# Sequence changes in a minibinder against a pentapeptide repeat protein

The starting design is a 63-residue minibinder that pairs two of its strands with a pentapeptide repeat-containing protein from Gammaproteobacteria.

Target sequence: MCNVVMKGCDFSKSRLVINMDDAVCEVATFVRARFLGGGSGVEYGGRRVTFIGCDFTGAVFDRVEFRASTFVDCTFTGAVFKRCDFRGVKFEGGILPLAHQFEFMEVPDLGLC

Starting sequence: MRRRRGTVTVYRDDDGTVYEATRLEAEDFFIEVYIPEDDLSEYEYTFDLDEDNTITFRRRRRQ

Modelled complex:
Amino acid sequence: MCNVVMKGCDFSKSRLVINMDDAVCEVATFVRARFLGGGSGVEYGGRRVTFIGCDFTGAVFDRVEFRASTFVDCTFTGAVFKRCDFRGVKFEGGILPLAHQFEFMEVPDLGLC
Amino acid sequence: MRRRRGTVTVYRDDDGTVYEATRLEAEDFFIEVYIPEDDLSEYEYTFDLDEDNTITFRRRRRQ
Repeated sequence: MCNVVMKGCDFSKSRLVINMDDAVCEVATFVRARFLGGGSGVEYGGRRVTFIGCDFTGAVFDRVEFRASTFVDCTFTGAVFKRCDFRGVKFEGGILPLAHQFEFMEVPDLGLC
Repeated sequence: MRRRRGTVTVYRDDDGTVYEATRLEAEDFFIEVYIPEDDLSEYEYTFDLDEDNTITFRRRRRQ
């Protein structure tokens, strides 16, 4: 009955097609990685995912969803989110993304003023 | 380089970078990782899945 847990994964500079609903991802590196989504709409990604201590520096999220997912102590320096579905996402701690990093999509609650 | 999947999937990015894929699939989970060709020449990459559904994906510099 255990959901997938990813620990210490190194996805730097990779391209990723993923379906990870309900997974937990701990201490992974996504530096300059790209999450590959749908052609004309949102596809792939994961709902209700928990990322803990992950480095997304320079990562690109391209037409993926992470609805209702939580990013804890993650780093988003230079990350870009294009045409994604991030409704219900929470960002807690770490280096939070800024509103301008979200392009052609609804900006999620960033938790800061 | 040997893939567990029987065929190698090659992907070319808009900037000309060539990637080779590796894939792991489990119940209600799937990941396909495209690794740049230059990194494959420098590093060995290993997927591990243990009995607790814990995945690691690590690289080590080639000797």

Binder strand 3 runs along target Arg15 to Asn19, and strand 5 along target Val5 to Asp10. These strands lay Phe29, Ile31, Val33, Ile55 and Phe57 on a largely hydrophobic surface, while binder Asp13, Asp39 and Arg59 form salt bridges with target Arg15, Lys13 and Asp10, respectively.

All structures and outcomes here are predictions, with no affinity measurements behind them. Each mutant is made from and compared with the current lead, initially the starting design, and every swap is in the binder.

## 1. Thr54Arg and Arg59Met

Both swaps fall in strand 5, where Thr54 rests against target Lys7 and Arg59 pairs with target Asp10. The mutant is predicted to be deleterious. It cannot be placed reliably on the target, perhaps because it removes a salt bridge and brings positive charge near a lysine.

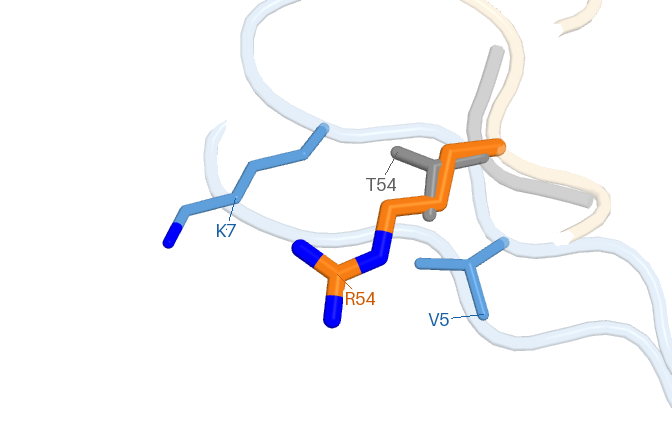
Thr54Arg beside target Val5 and Lys7, with the old side chain gray, the new one orange and target residues blue. These views use one predicted model apiece and draw its polar contacts as dashes; some don't hold up in repeat predictions, and the text doesn't count them.

## 2. Ile55Trp and Phe57Lys

Ile55 covers target Val4 and Met6, and Phe57 lies against target Cys9, Asp10 and Phe11. Replacing both is predicted to be strongly deleterious, and no dependable binding mode emerges. Tryptophan may be too bulky here, and lysine is a poor substitute for a nonpolar ring.

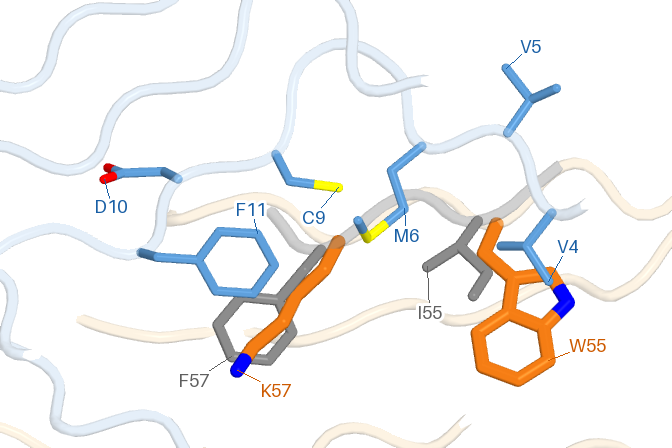
Ile55Trp and Phe57Lys with target Val4, Met6, Cys9 and Phe11.

## 3. Tyr19Trp and Glu32Ala

Tyr19 leans on target Arg15 and hydrogen-bonds to it, while Glu32 pairs with target Val17 through the backbone. These swaps are predicted to be beneficial, and the mutant becomes the current lead.

Trp19 keeps the packing, Ala32 keeps the backbone bond, and binder Tyr11 now hydrogen-bonds to Arg15. Target Lys13 loses binder Pro36 and Asp39 and lies near the like-charged binder Arg59, while binder Phe57 stops packing against target Asp10. The broader ring may suit arginine better, though neither swap is tested alone.

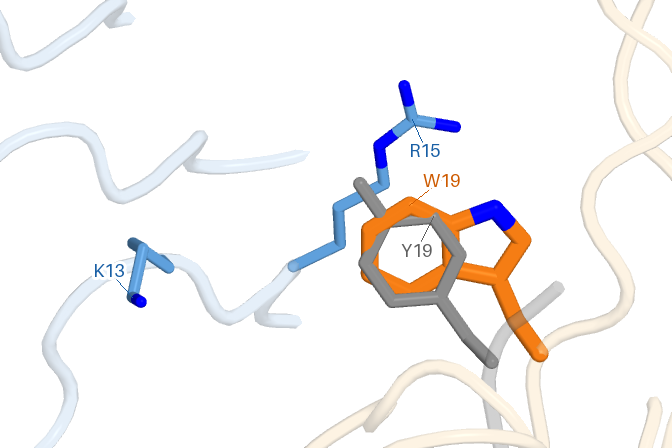
Tyr19Trp near target Lys13 and Arg15.

## 4. Glu27Pro, Thr46Val and Asp52Gly

Loop residue Glu27 grazes target Met1; Thr46 in strand 4 and Asp52 in a loop have no lasting target contact. The combination is predicted to be strongly deleterious. None of the new residues engages the target, and binder Tyr11 and Thr54 lose contacts with target Arg15 and Val5, respectively. Proline and glycine may reshape the loops leading into the binding strands.

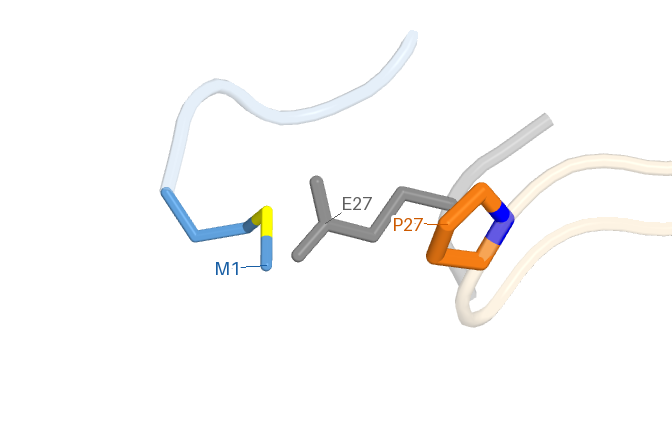
Glu27Pro beside target Met1.

## 5. Ile55Val and Arg58Thr

In strand 5, Ile55 covers target Val4 and Met6, whereas Arg58 has no stable target partner. This pair is predicted to be markedly deleterious. Val55 retains the isoleucine's contacts, and Thr58 brushes target Gly8. Elsewhere, contacts are gained at target Lys13 and Asp10 and lost at Arg15 and Val5, an exchange that does not clearly explain the drop.

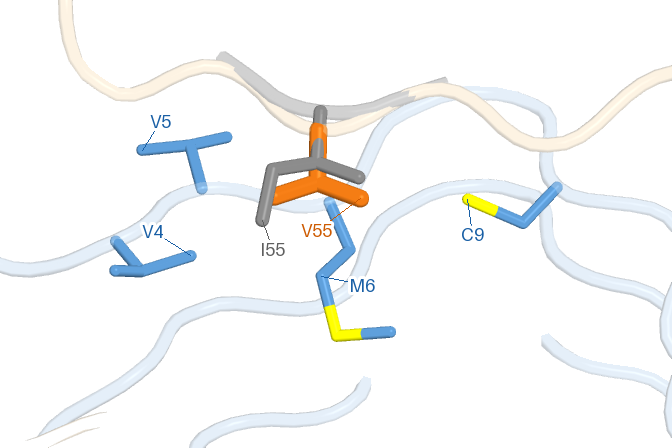
Ile55Val with target Val4, Val5, Met6 and Cys9.

## 6. Asp28Asn, Tyr45Pro and Arg58Thr

Loop residue Asp28 only skims target Asn19, and neither Tyr45 in strand 4 nor Arg58 holds a target contact. The swaps are predicted to be beneficial and are carried forward. Their own contacts are unchanged, but binder Arg59 leaves the vicinity of target Lys13 and hydrogen-bonds to the backbone of target Ser12, suggesting an indirect gain.

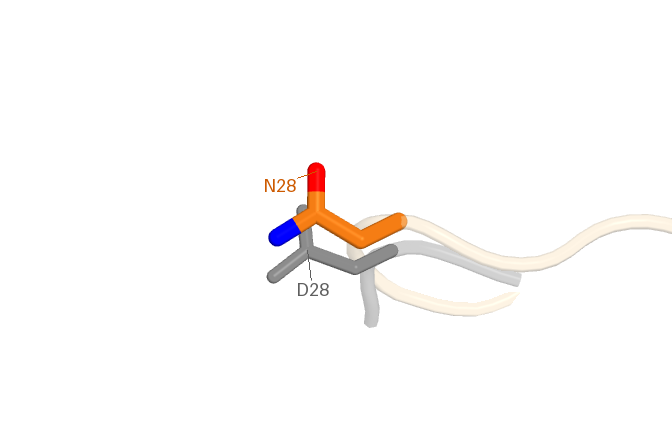
Asp28Asn, with no target residue close enough to draw.

## 7. Phe29His and Phe57Trp

Phe29 sits among target Val4, Met6 and Met20, and Phe57 spans target Cys9 to Phe11. Changing both rings is predicted to be strongly deleterious, leaving the binder's position uncertain. Aromaticity alone seems insufficient: histidine may be too polar, or tryptophan too large.

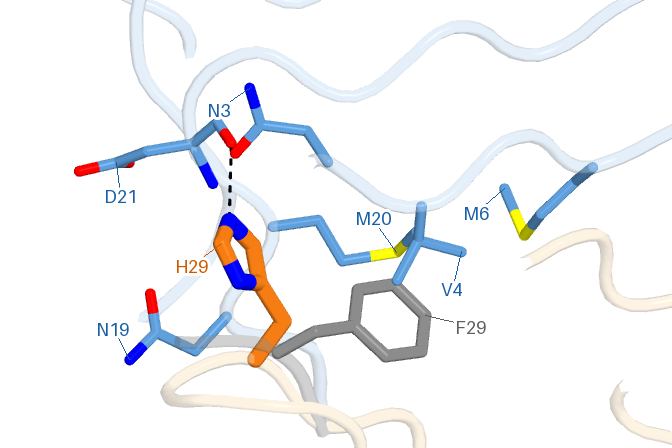
Phe29His among target Val4, Met6 and Met20.

## 8. Asp13Trp and Ile31Trp

Asp13 in strand 1 forms a salt bridge with target Arg15, and Ile31 contacts target Phe11 and Ile18. The two tryptophans are predicted to be severely deleterious. No reliable complex results, plausibly because a charge pair is lost and the hydrophobic centre is crowded.

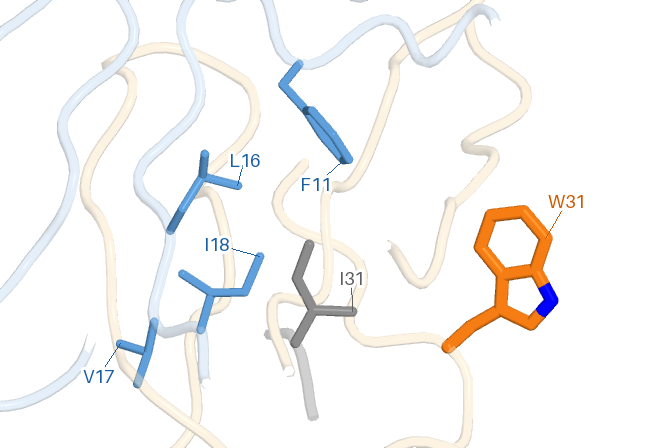
Ile31Trp laid onto the earlier design's pose, near target Phe11, Leu16 and Ile18.

## 9. Phe30Trp and Ile55Val

Phe30 touches target Val17 and pairs with the backbone of target Asn19; Ile55 lies over target Val4 and Met6. The mutant is predicted to be neutral, so the current lead stands. Trp30 adds packing against target Ile18, Asn19 and Tyr44, and Val55 preserves the existing contacts. Either both swaps are tolerated or their effects cancel.

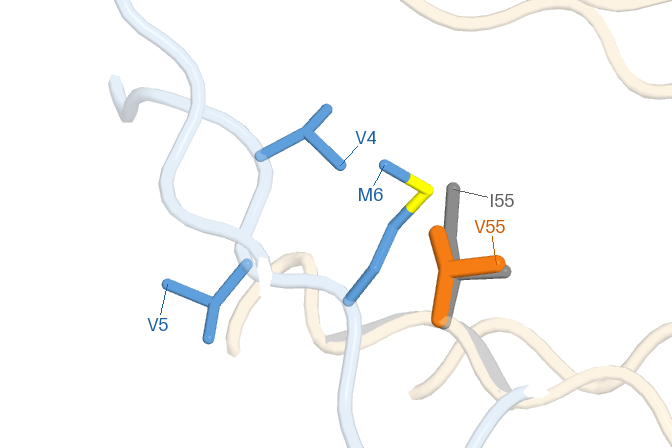
Ile55Val against target Val4, Val5 and Met6.

## 10. Arg2Tyr, Glu27Trp and Arg59Ser

Loop residue Arg2 forms salt bridges with target Asp21 and Glu65 and also contacts target Asn19 and Gly45. Glu27 has no steady partner, while Arg59 bonds to target Asp10 and Ser12. Together the swaps are predicted to be strongly deleterious. The binding mode becomes unclear, possibly because two arginines that complement acidic target residues are gone.

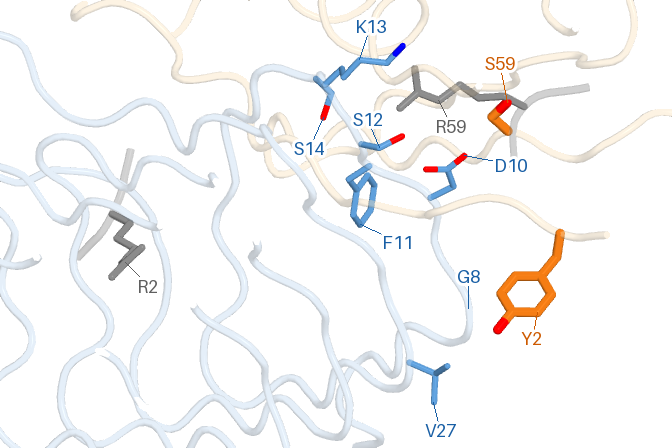
Arg2Tyr and Arg59Ser laid onto the earlier design's pose, with target residues including Asp10, Ser12 and Val27.

## 11. Phe57Leu and Arg59Pro

Phe57 and Arg59 together hold the target loop from Cys9 to Ser12. Their replacement is predicted to be highly deleterious, with no trustworthy placement of the binder. Leucine offers less surface, and proline lacks both the charge and a backbone NH, so strand 5 probably loses its grip.

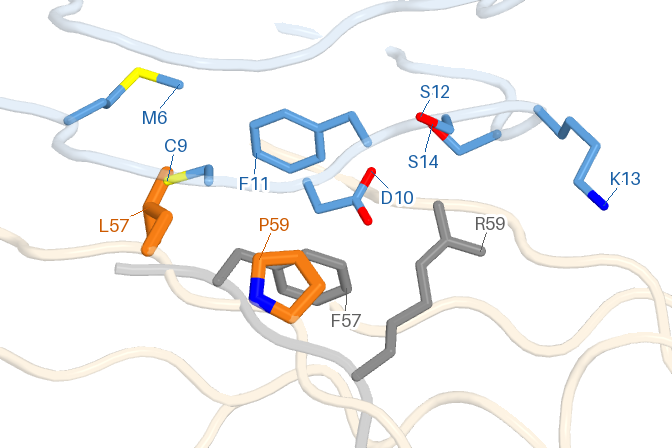
Phe57Leu and Arg59Pro along target Cys9 to Ser14.

## 12. Trp19Tyr and Ala32Pro

Trp19 in strand 2 rests on target Arg15, and Ala32 pairs with the backbone of target Val17. This mutant is predicted to be strongly deleterious and has no well-defined complex. Proline is the likelier cause, since it disrupts strand pairing, whereas tyrosine is accommodated in the starting design.

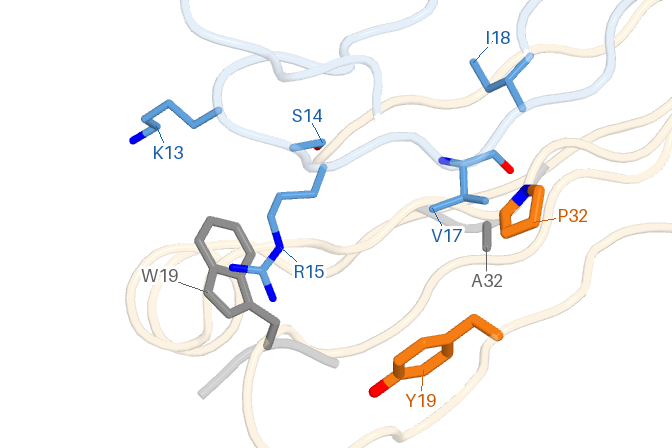
Ala32Pro and Trp19Tyr near target Arg15, Val17 and Ile18.

## 13. Ala32Lys, Glu37Asp and Ile55Val

Ala32 bonds to target Val17, Ile55 covers target Val4 and Met6, and Glu37 in the helix makes no persistent target contact. The set is predicted to be markedly deleterious. Contacts at the swapped positions survive, and binder Asp39 even regains its salt bridge with target Lys13, so the contacts leave the loss unexplained.

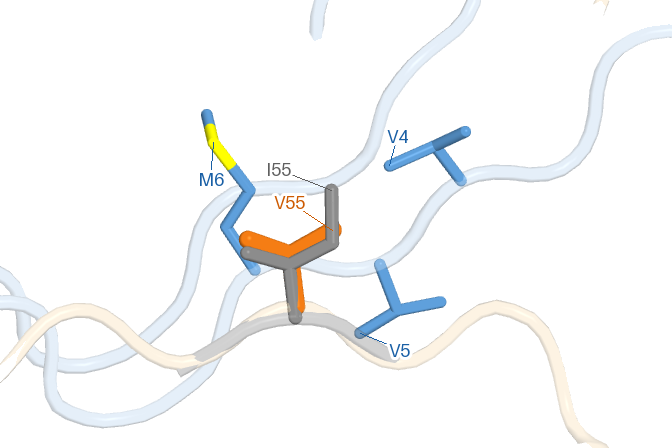
Ile55Val beside target Val4, Val5 and Met6.

## 14. Phe29Pro and Thr54Arg

Phe29 occupies the patch formed by target Val4, Met6 and Met20, and Thr54 touches target Val5 and Lys7. Swapping both is predicted to be severely deleterious, and no credible arrangement is found. Losing the ring probably uncovers the patch, while arginine may again repel Lys7.

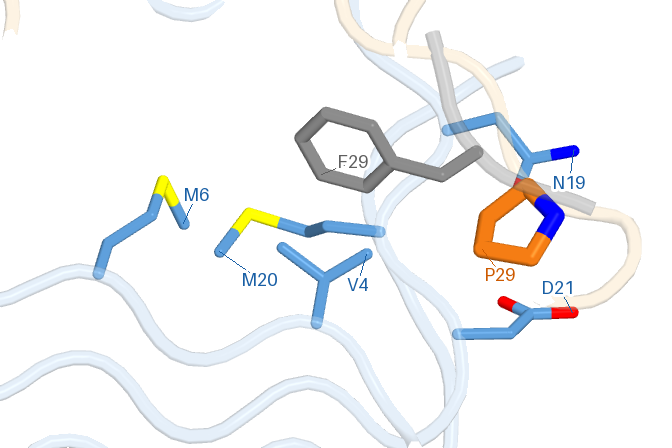
Phe29Pro with target Val4, Met6 and Met20.

## 15. Tyr34Trp and Ile35Tyr

In strand 3, Tyr34 packs and backbone-pairs with target Arg15, while Ile35 has no regular target contact. The larger residues are predicted to be strongly deleterious. Trp34 keeps Arg15 and adds target Val17, Tyr35 meets target Ser14, and binder Ile31 reaches target Leu16, but binder Arg59 loses its bond to the backbone of target Ser12. The extra bulk may shift the interface unfavorably.

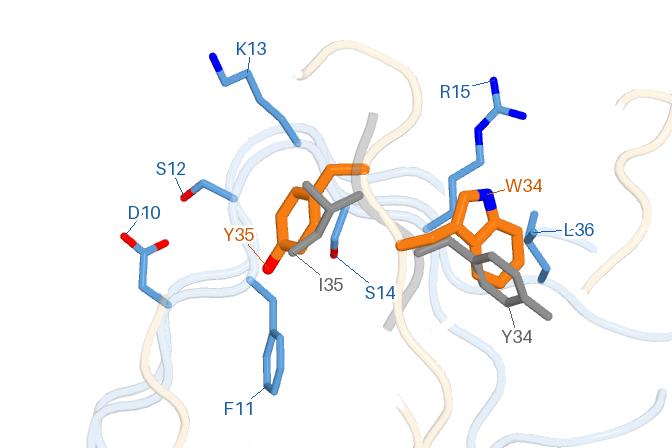
Tyr34Trp and Ile35Tyr near target Ser12, Ser14 and Arg15.

## 16. Ala32Gly and Asn53Asp

Ala32 pairs with target Val17, and Asn53 hydrogen-bonds to the target backbone at Cys2 and Val5. The change is predicted to be highly deleterious. Gly32 keeps its bond and binder Thr56 gains one to target Lys7, but Asp53 loses both bonds and merely grazes Val5. Strand 5 may fray, and glycine may loosen strand 3.

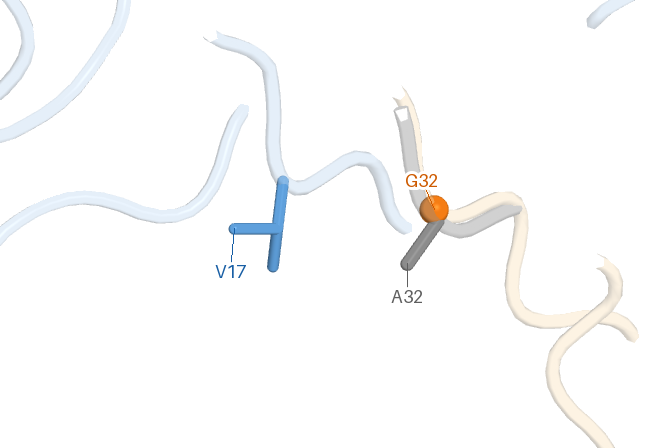
Ala32Gly opposite target Val17.

## 17. Met1Gln and Ala26Leu

Neither the binder's terminal Met1 nor Ala26 in strand 2 contacts the target steadily. The pair is predicted to be beneficial and joins the current lead. Gln1 remains unengaged, Leu26 lightly touches target Val4, and binder Thr56 gains a hydrogen bond to the backbone of target Lys7. Leucine may extend the hydrophobic surface, although its effect is not isolated.

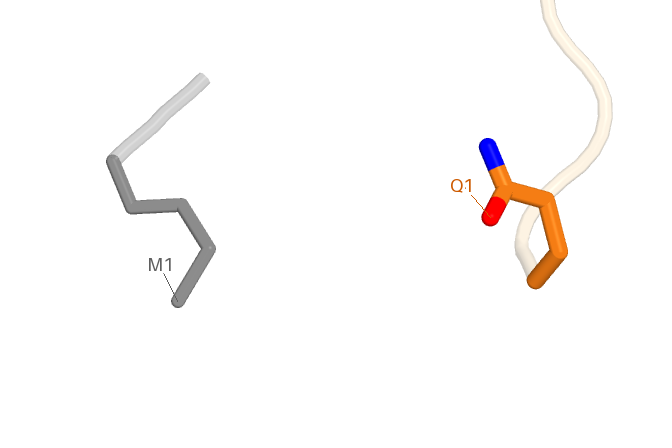
Met1Gln with the old binder laid onto the new pose and no target residue near enough to draw.

## 18. Trp19Tyr, Leu26Asp and Ala32Glu

Trp19 lies on target Arg15, Leu26 brushes target Val4, and Ala32 pairs with target Val17. The mutant is predicted to be strongly deleterious. Tyr19 takes back the Arg15 hydrogen bond from binder Tyr11, Glu32 keeps the backbone pairing, and the original contacts with target Lys13 return. Asp26 has no target partner, and binder Thr56 loses its bond. Undoing the swaps of mutant 3 and placing a charge near Val4 may both contribute.

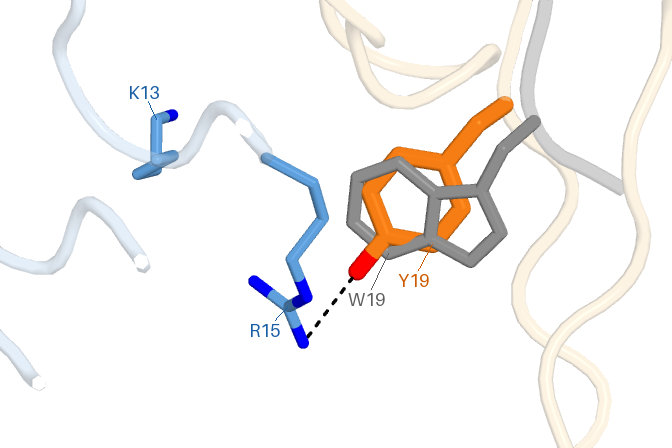
Trp19Tyr beside target Lys13 and Arg15.

## 19. Asp13Asn, Thr54Ser and Phe57Ile

Asp13 pairs with target Arg15, Thr54 touches target Lys7, and Phe57 covers target Cys9 and Phe11. These swaps are predicted to be strongly deleterious, and the binder cannot be positioned with confidence. Losing a charge, a methyl group and an aromatic ring probably weakens several sites at once.

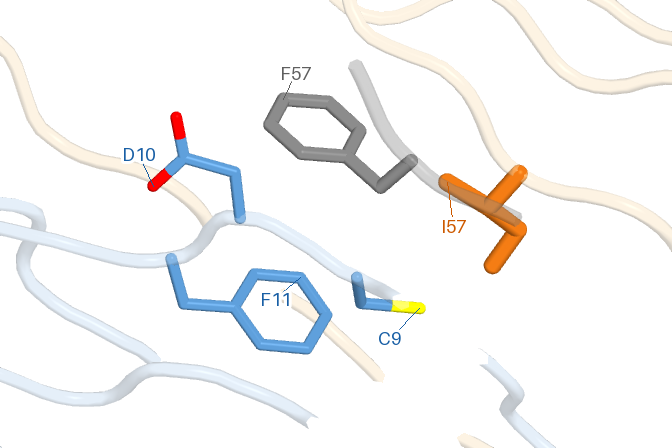
Phe57Ile laid onto the earlier design's pose, with target Cys9, Asp10 and Phe11.

## The resulting design and the target's preferences

Mutant 17 is the best design overall and is predicted to be far better than the start. It carries Met1Gln, Tyr19Trp, Ala26Leu, Asp28Asn, Glu32Ala, Tyr45Pro and Arg58Thr, and its interface is modelled with confidence.

Final sequence: QRRRRGTVTVYRDDDGTVWEATRLELENFFIAVYIPEDDLSEYEPTFDLDEDNTITFTRRRRQ

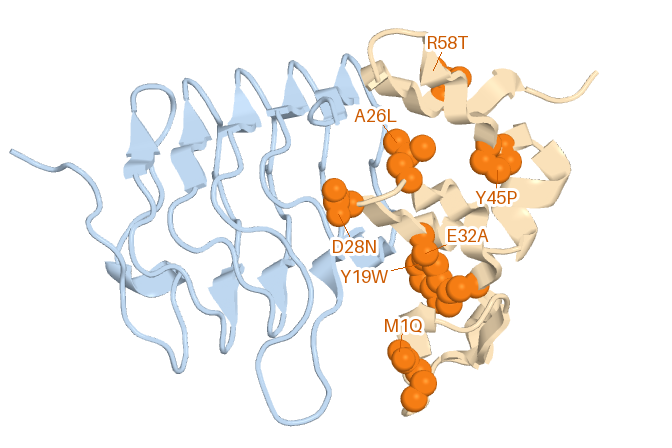
The final complex, with the target pale blue, the binder pale orange and side chains that differ from the start as orange spheres.

The predictions favor two backbone-paired binder strands that keep their original hydrophobic side chains: Phe29 and Ile55 over target Val4 and Met6, and Ile31, Val33 and Phe57 around target Phe11. At the edges, they favor surrounding target Arg15 with acidic Asp13, hydrogen-bonding Tyr11 and aromatic Trp19 and Tyr34. They also favor binder Asn53 bonded to the target backbone, uncharged Thr54 beside target Lys7, and Arg59 near target Asp10 and Ser12. Gains accompany changes outside the hydrophobic centre, including alanine at binder position 32 and leucine at 26.

The predictions disfavor proline or glycine in the pairing strands, added bulk at binder positions 31, 34, 35 and 55, and every replacement tried for Phe29 or Phe57. Extra contacts alone do not signal improvement. Because every mutant combines swaps, these preferences for individual positions remain inferences.